Designing a minibinder against a WD40 repeat protein

The target, a WD40 repeat domain-containing protein from an unclassified Microcoleus (possibly one domain of it): MAGLTFSPDGKTIASASYDGTVKLWNSADGTLINTISDHSAGAGDVKFSPDGQMVASSGVHSKVKIWKLDGTLVKTFTGHQEAVTSVAFSPDGKTLASSSADKTVILWNLDSVGAGNNF

The starting design, a 76-residue minibinder: MLARVREVLRRAGEGSEEVERELARVIIEAVAEGYPPAYELAREVLRENGSDLVRMNAKEAAEFLREFLRRVEARQ

Backbone model:
């Protein structure tokens, strides 16, 4: 499902589009900040990380992707067999949960995502 | 949230696709809403399997929610 959500601080809106992009908008004036390409067959859900620094996106291609707000791809999670319908970060940012039309839930470890930023 | 967990677990024996989708949705929401027993349990499950992911089918999702509920009730 195409989704719309606010960042934790309320200043940014993320939207999932049928064209397969996630777009970021300034919430105060509605101007486009950035377009994040690449759920090649339509984005289904989008959520901000708890610190607001990243978004997770899902789509019909059965993958979950995590992006920095500047459009940098941080990680692609593969494991679902059908469209990913929902994603969520845990509040501590260490776990991602996703659900799919394949009737499964996957819990993802995000420790490597944080470590991958050269901490 | 807890009422939804109890209801979906009550229906888990039906085996319907609707109940299976609801089990998944409820887990996503429990983790996202920041119930400490939910994401603490998620971390434990990941750690015990020593992997970057844990996949849960409908039976395993129901067991996850039963343990979540037990932990919430133990804290009351």
């Amino acid at each position: 499902m195409a989704g719309l959500t606010f960042s934790p601080d309320g200043k940014t809106i993320a939207s999932a589009s049928y064209d397969g992009t996630v777009k970021l908008w300034n919430s105060a004036d509605g101007t486009l900040i950035n377009t994040i390409s690449d759920h090649s067959a339509g984005a289904g859900d989008v959520k901000f990380s708890p610190d607001g620094q990243m978004v997770a996106s899902s789509g019909v291609h059965s993958k979950v992707k995590i992006w920095k707000l500047d459009g940098t791809l941080v990680k692609t999670f593969t494991g679902h067999q059908e469209a990913v319908t929902s994603v969520a970060f845990s509040p501590d940012g260490k776990t991602l949960a996703s659900s799919s039309a394949d009737k499964t839930v996957i819990l993802w470890n995000l420790d490597s995502v944080g470590a991958g930023n050269n901490f | 949230m807890l009422a939804r967990v109890r209801e979906v677990l009550r229906r888990a024996g039906e085996g319907s696709e609707e109940v299976e989708r609801e089990l998944a949705r409820v887990i996503i929401e429990a983790v996202a809403e920041g119930y400490p027993p939910a994401y603490e349990l998620a971390r434990e499950v990941l750690r015990e399997n020593g992997s970057d992911l844990v996949r849960m089918n409908a039976k395993e999702a129901a067991e996850f929610l039963r343990e979540f509920l037990r932990r919430v009730e133990a804290r009351q």

The site consists mostly of target strands. Binder residues 53 to 56 form a strand that pairs with target V105 and L107 through backbone hydrogen bonds. The binder's second helix lies across the target from K103 past A97 to S90, and its third meets P91, L107 and N109. All structures and binding effects here are predicted by computation, not measured. Each step modifies the incumbent, the best design so far.

Step 1 makes R25K in the binder's second helix, where the arginine has no lasting target contact. Predicted affinity is about unchanged, and the starting design stays. Lysine keeps the charge and likewise finds no partner.

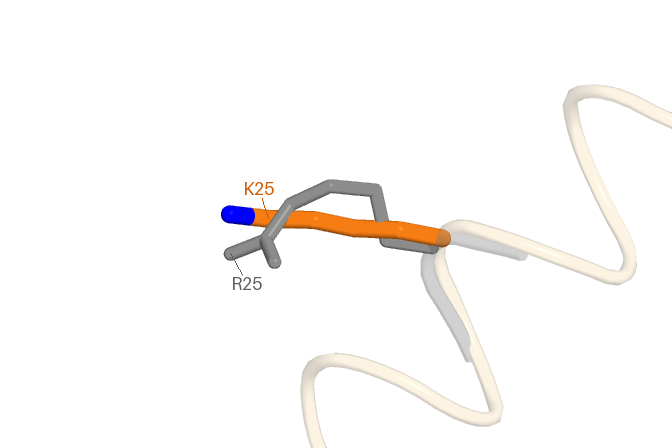
R25K, with no target residue near enough to draw; close-ups show old side chains in gray, new ones in orange and target residues in blue. Dashes in these pictures mark polar contacts in a single prediction; the text goes by what most predictions agree on, which may be fewer bonds.

Step 2, V31F, replaces a valine on the same helix that touches target S90. The modelled interaction gets stronger, making this the incumbent. The ring keeps S90 and reaches target A88, T95, A97 and L107, probably burying nonpolar surface that valine leaves open.

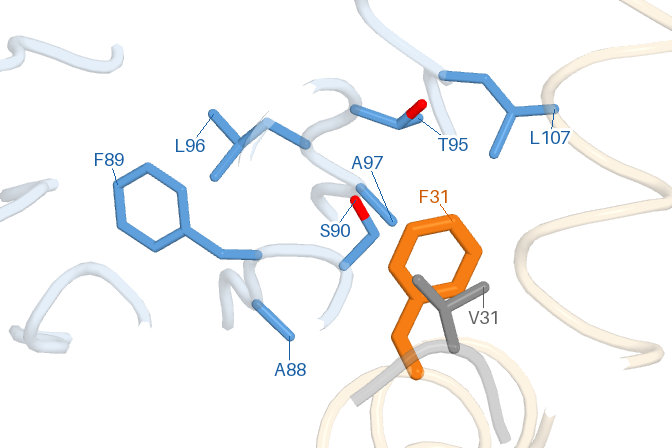
V31F beside target A88, S90, T95, A97 and L107.

Step 3 repeats R25K on the new incumbent, where the arginine still lacks a steady partner. Predicted binding again holds level. The lysine makes no lasting contact and is not kept.

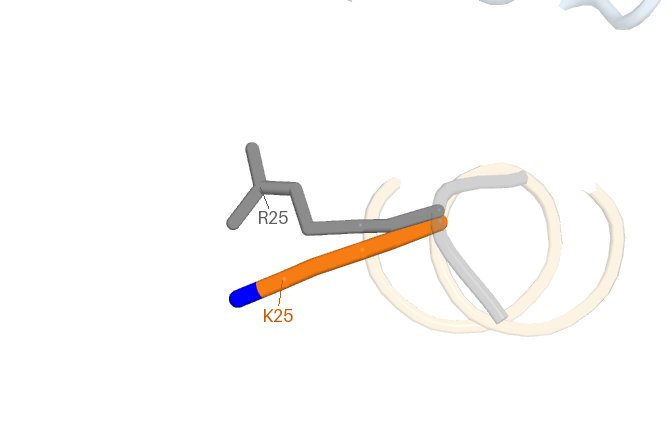
R25K, with no target residue in drawing range.

Step 4 is I28V/L53N. Binder I28 rests on target S86, V87 and A97 to S99, and binder L53 on target I106 and W108. Predicted affinity rises, and both substitutions carry forward. Both positions keep their partners, V28 adds target A88, and binder R21 now reaches target A101 and K103. A smaller side chain may let the helix settle better, but neither substitution is tested alone.

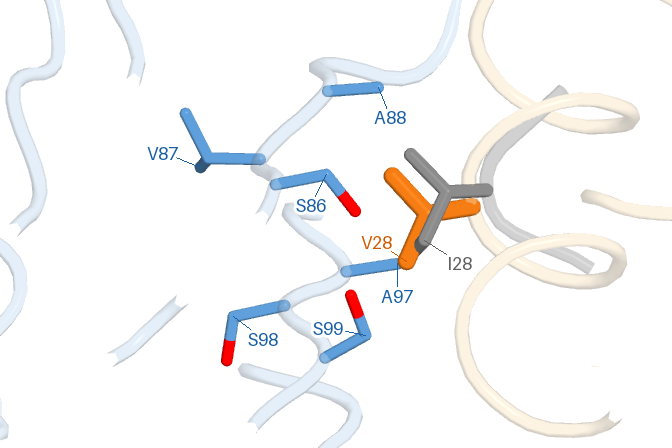
I28V among target S86 to A88 and A97 to S99.

Step 5, A24Y/D52Y, changes an alanine touching target S99 and a loop aspartate whose backbone bonds to target N109. The design is predicted to bind more weakly. Y52 keeps that bond, and Y24 meets target K103 to V105, but binder E20 loses target K103 and binder R21 loses A101. The ring at 24 may displace the helix.

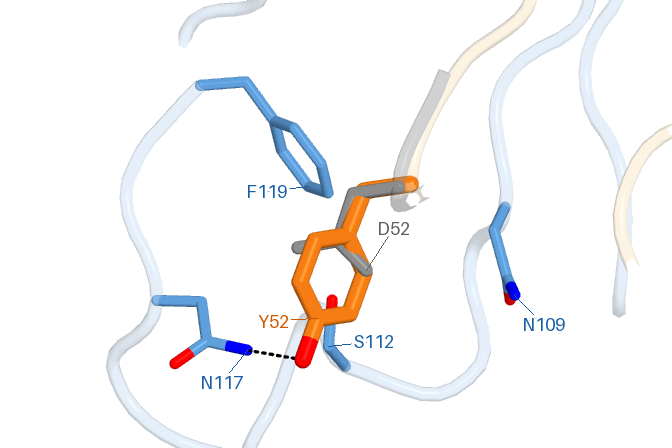
D52Y with target N109, S112, N117 and F119.

Step 6 makes Y39L in the third helix, where tyrosine lies against target S90 and P91. Predicted affinity falls. Leucine touches the same pair, while binder F31 shifts from target L107 to L96. The cost may therefore involve how the F31 ring sits.

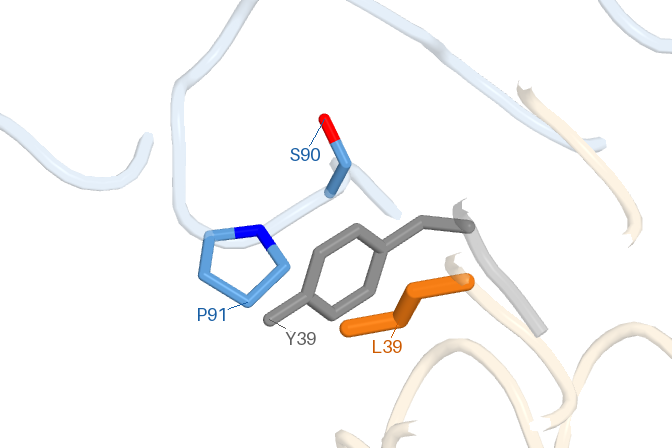
Y39L next to target S90 and P91.

Step 7, A42M/V54P, alters two neighbours of target L107: A42 touches it, and V54 pairs with its backbone. The modelled interaction weakens. M42 adds target A97, and P54 retains a backbone bond, but binder D52 loses its bond to target N109. Proline, rigid and lacking an amide hydrogen, may distort the strand.

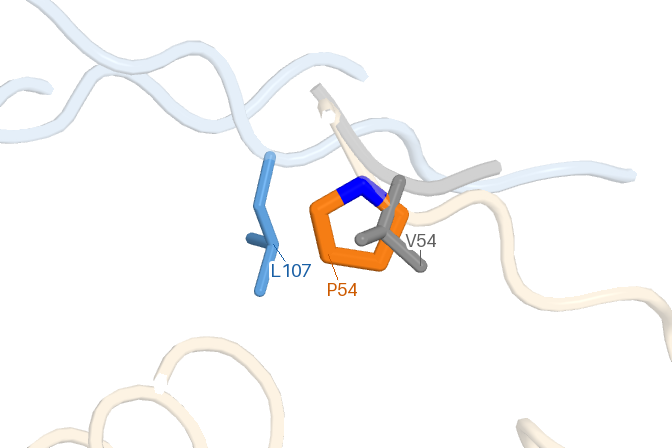
V54P beside target L107.

Step 8 is R25M/F64V. Binder R25 now grazes target T85, S86 and S99, and F64, in the fourth helix, grazes target L107. Predicted affinity drops. M25 stays marginal, V64 has no steady contact, and binder F31 loses L107. Shrinking residue 64 may loosen support behind the interface.

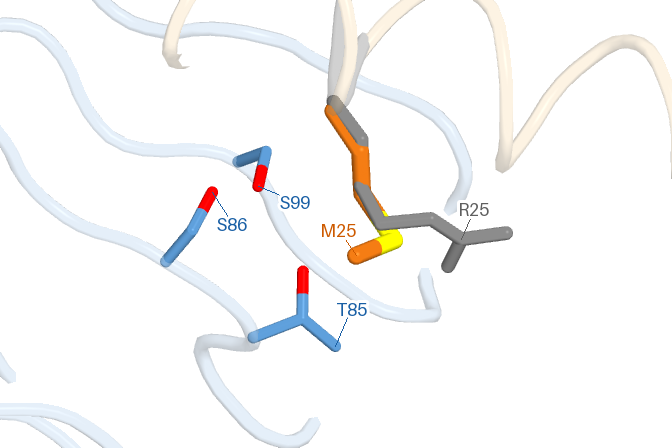
R25M near target T85, S86 and S99.

Step 9, A42V/V54I, returns to the alanine touching target L107 and the valine bonded to its backbone. The design is predicted to bind far more weakly. Both contacts survive and V42 adds target T95, while binder F31 loses L107. Crowding is plausible, since both side chains grow, but the contacts do not explain so large a loss.

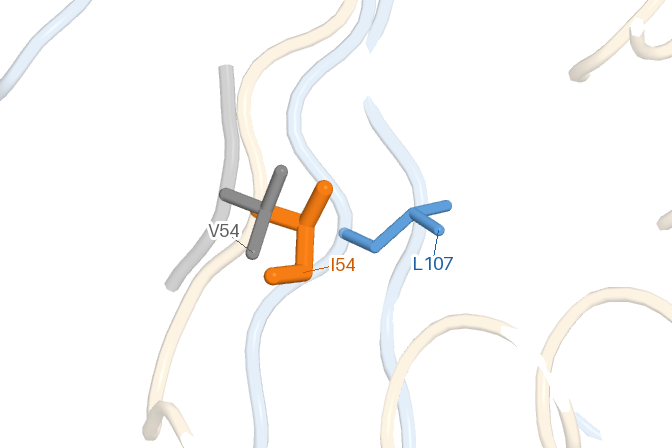
V54I beside target L107.

Step 10, R25H/M56Y, changes the marginal arginine and a methionine that bonds to the backbone of target V105 and covers V105 and L107. Predicted affinity scarcely moves, so the incumbent stays. H25 remains peripheral, and Y56 gives up L107 but holds V105. The preserved backbone pairing may explain the tolerance.

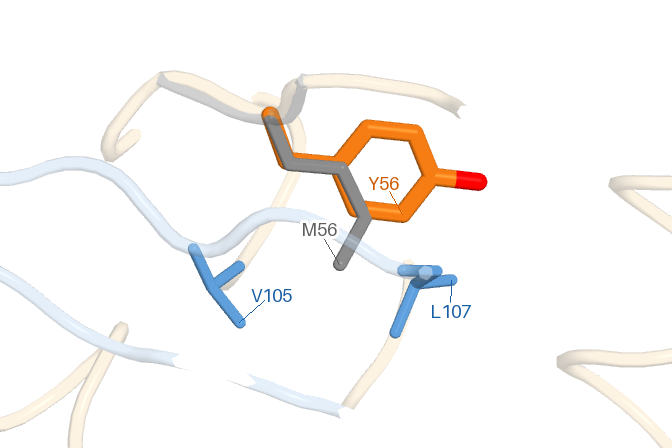
M56Y with target V105 and L107.

Step 11 is F31K/R55H. Binder F31 sits among target A88 to S90, T95, A97 and L107. Binder R55 lies on target T104 and I106, hydrogen-bonds to G79 and T104, and forms a salt bridge with D102. The modelled interaction gets much weaker. K31 bonds to T95 but loses L107, and H55 loses G79 and D102. Burying a charge at 31 is a likely cost, though the two effects cannot be separated.

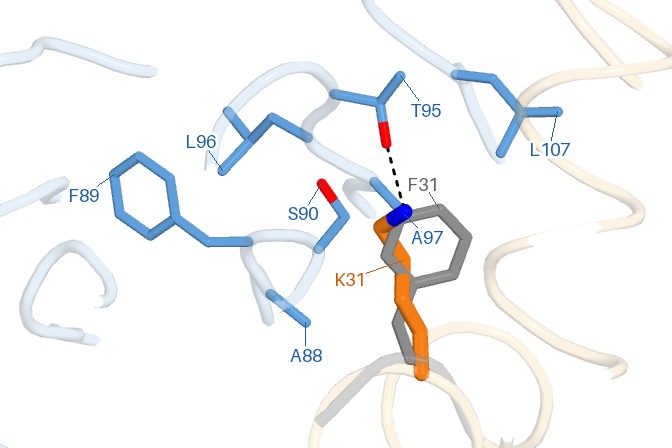
F31K among target A88 to S90, T95 to A97 and L107.

Step 12, R21L/S51L, replaces an arginine that touches target A101 and K103, bonding to the A101 backbone, and a serine that brushes target N109. Predicted binding is about the same, and neither substitution is kept. L21 retains both neighbours without the hydrogen bond, which suggests that bond is dispensable. L51 stays at the fringe.

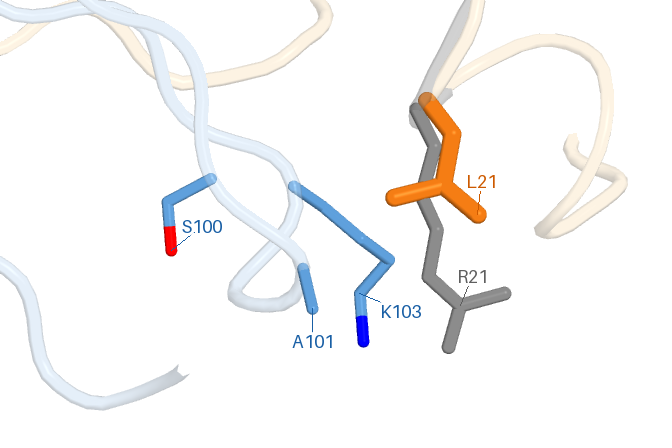
R21L near target S100, A101 and K103.

Step 13, F31S/F64L, removes the ring lying between target A88 and L107 and the one skimming L107. Predicted affinity falls sharply. L64 remains marginal, while S31 only grazes the target. Small, polar serine probably leaves this patch poorly covered.

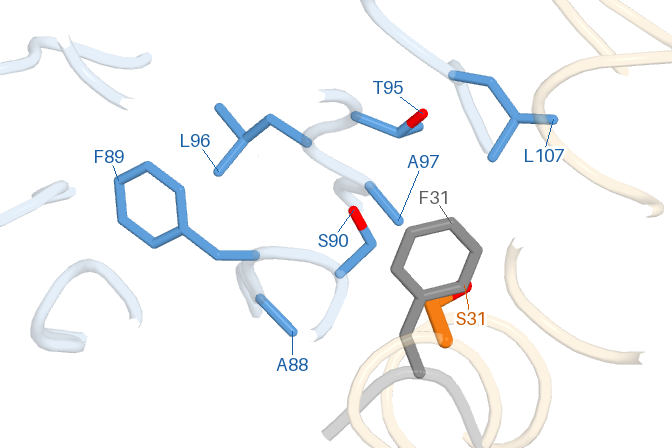
F31S among target A88 to S90, T95 to A97 and L107.

Step 14 is L46T/R55E. Binder L46 touches target L107 and N109, and R55 has its polar links to target G79, D102 and T104. Weaker binding is predicted. T46 hardly reaches L107, and E55 still lies on T104 and I106 but loses those links. Reduced nonpolar cover and repulsion from D102 could both contribute.

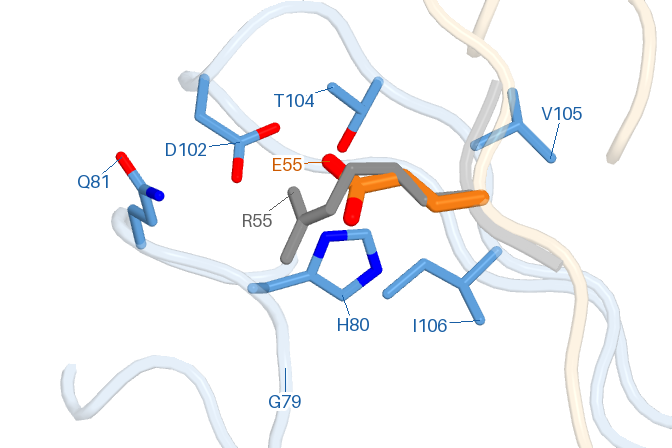
R55E with target G79, D102, T104 and I106.

Step 15, D52N/R55Q, neutralizes the aspartate bonded to the backbone of target N109 and the arginine paired with target D102. The modelled interaction is about as strong as before, and the incumbent stands. N52 keeps the backbone bond, and Q55 keeps T104 and I106 while losing G79 and D102. The salt bridge thus appears optional.

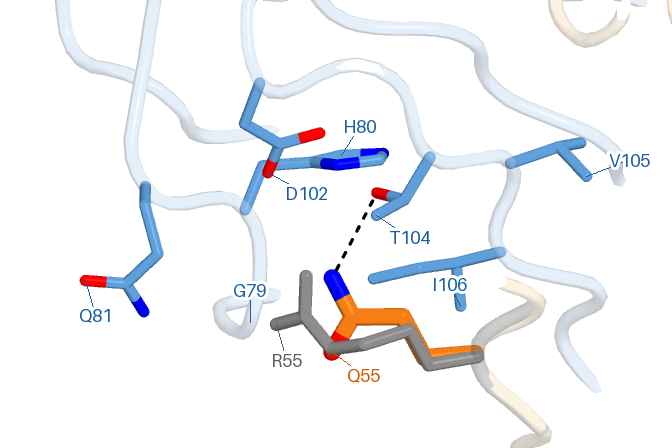
R55Q with target G79, D102, T104 and I106.

Step 16, E17G/R21W, replaces a glutamate salt-bridged to target K103 and the arginine on target A101 and K103. Predicted affinity declines. G17 loses contact and W21 only skims the loop, although binder E20 takes up a salt bridge with K103. Glycine may destabilize the helix, and tryptophan may fit poorly.

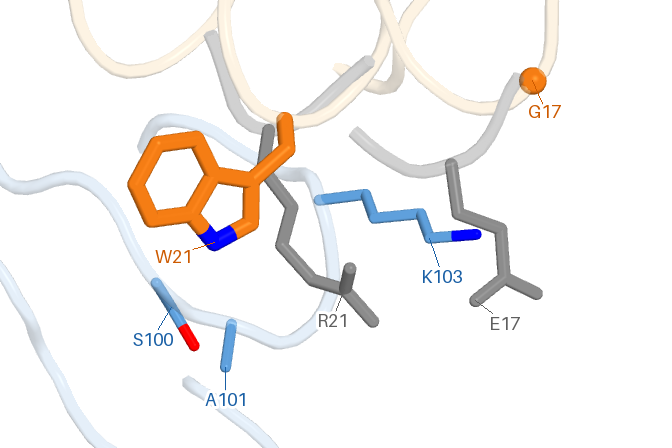
R21W and E17G near target S100, A101 and K103.

Step 17 is F31I/Y39L, changing the ring that spans target A88 to L107 and the tyrosine on target S90 and P91. The design is predicted to bind more tightly and becomes the incumbent. I31 touches just S90 and A97, and L39 just P91, while binder R43 gains hydrogen bonds to target T95 and N109. Since Y39L alone lowers predicted affinity, isoleucine outperforms phenylalanine when 39 is leucine. The smaller pair may let the third helix settle differently.

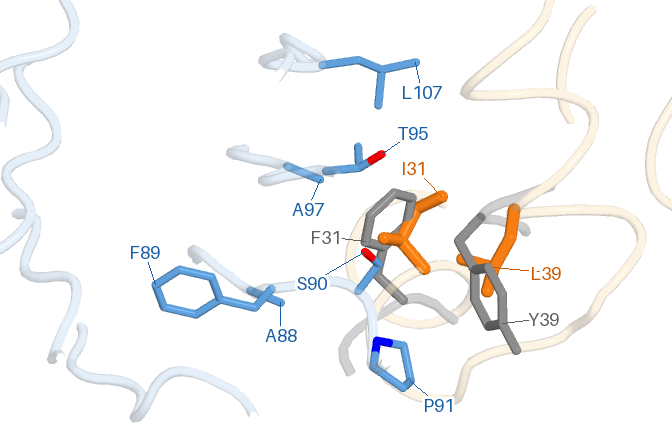
F31I and Y39L with target S90, P91, T95, A97 and L107.

The best design carries I28V/V31I/Y39L/L53N and is predicted to bind far more tightly than the start, with a confidently modelled interface: MLARVREVLRRAGEGSEEVERELARVIVEAIAEGYPPALELAREVLRENGSDNVRMNAKEAAEFLREFLRRVEARQ

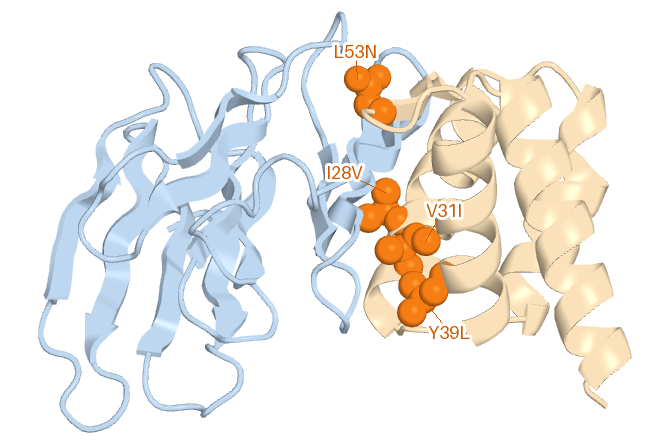
The final complex, with the target pale blue, the binder pale orange and side chains that differ from the start as orange spheres.

The predictions favor a binder whose backbone at 52, 54 and 56 pairs with target N109, L107 and V105, with nonpolar side chains covering the adjacent sheet. Binder position 31 does best with a hydrophobic residue larger than valine, chosen together with 39; isoleucine with leucine is the best pair tried. Valine at 28 and asparagine at 53 are favored jointly. Around target L107, the models prefer keeping binder A42, L46, V54 and F64. At the polar rim, the best design sets E17 against target K103, R43 against T95, N109 and D111, and R55 against D102, though glutamine appears tolerated at 55.

The changes to avoid, mostly inferred from paired substitutions, are charged or small polar residues at 31, extra bulk at 24 or 42, proline or isoleucine at 54, an acid at 55, and glycine at 17 with tryptophan at 21. Touching more target residues does not by itself raise predicted affinity.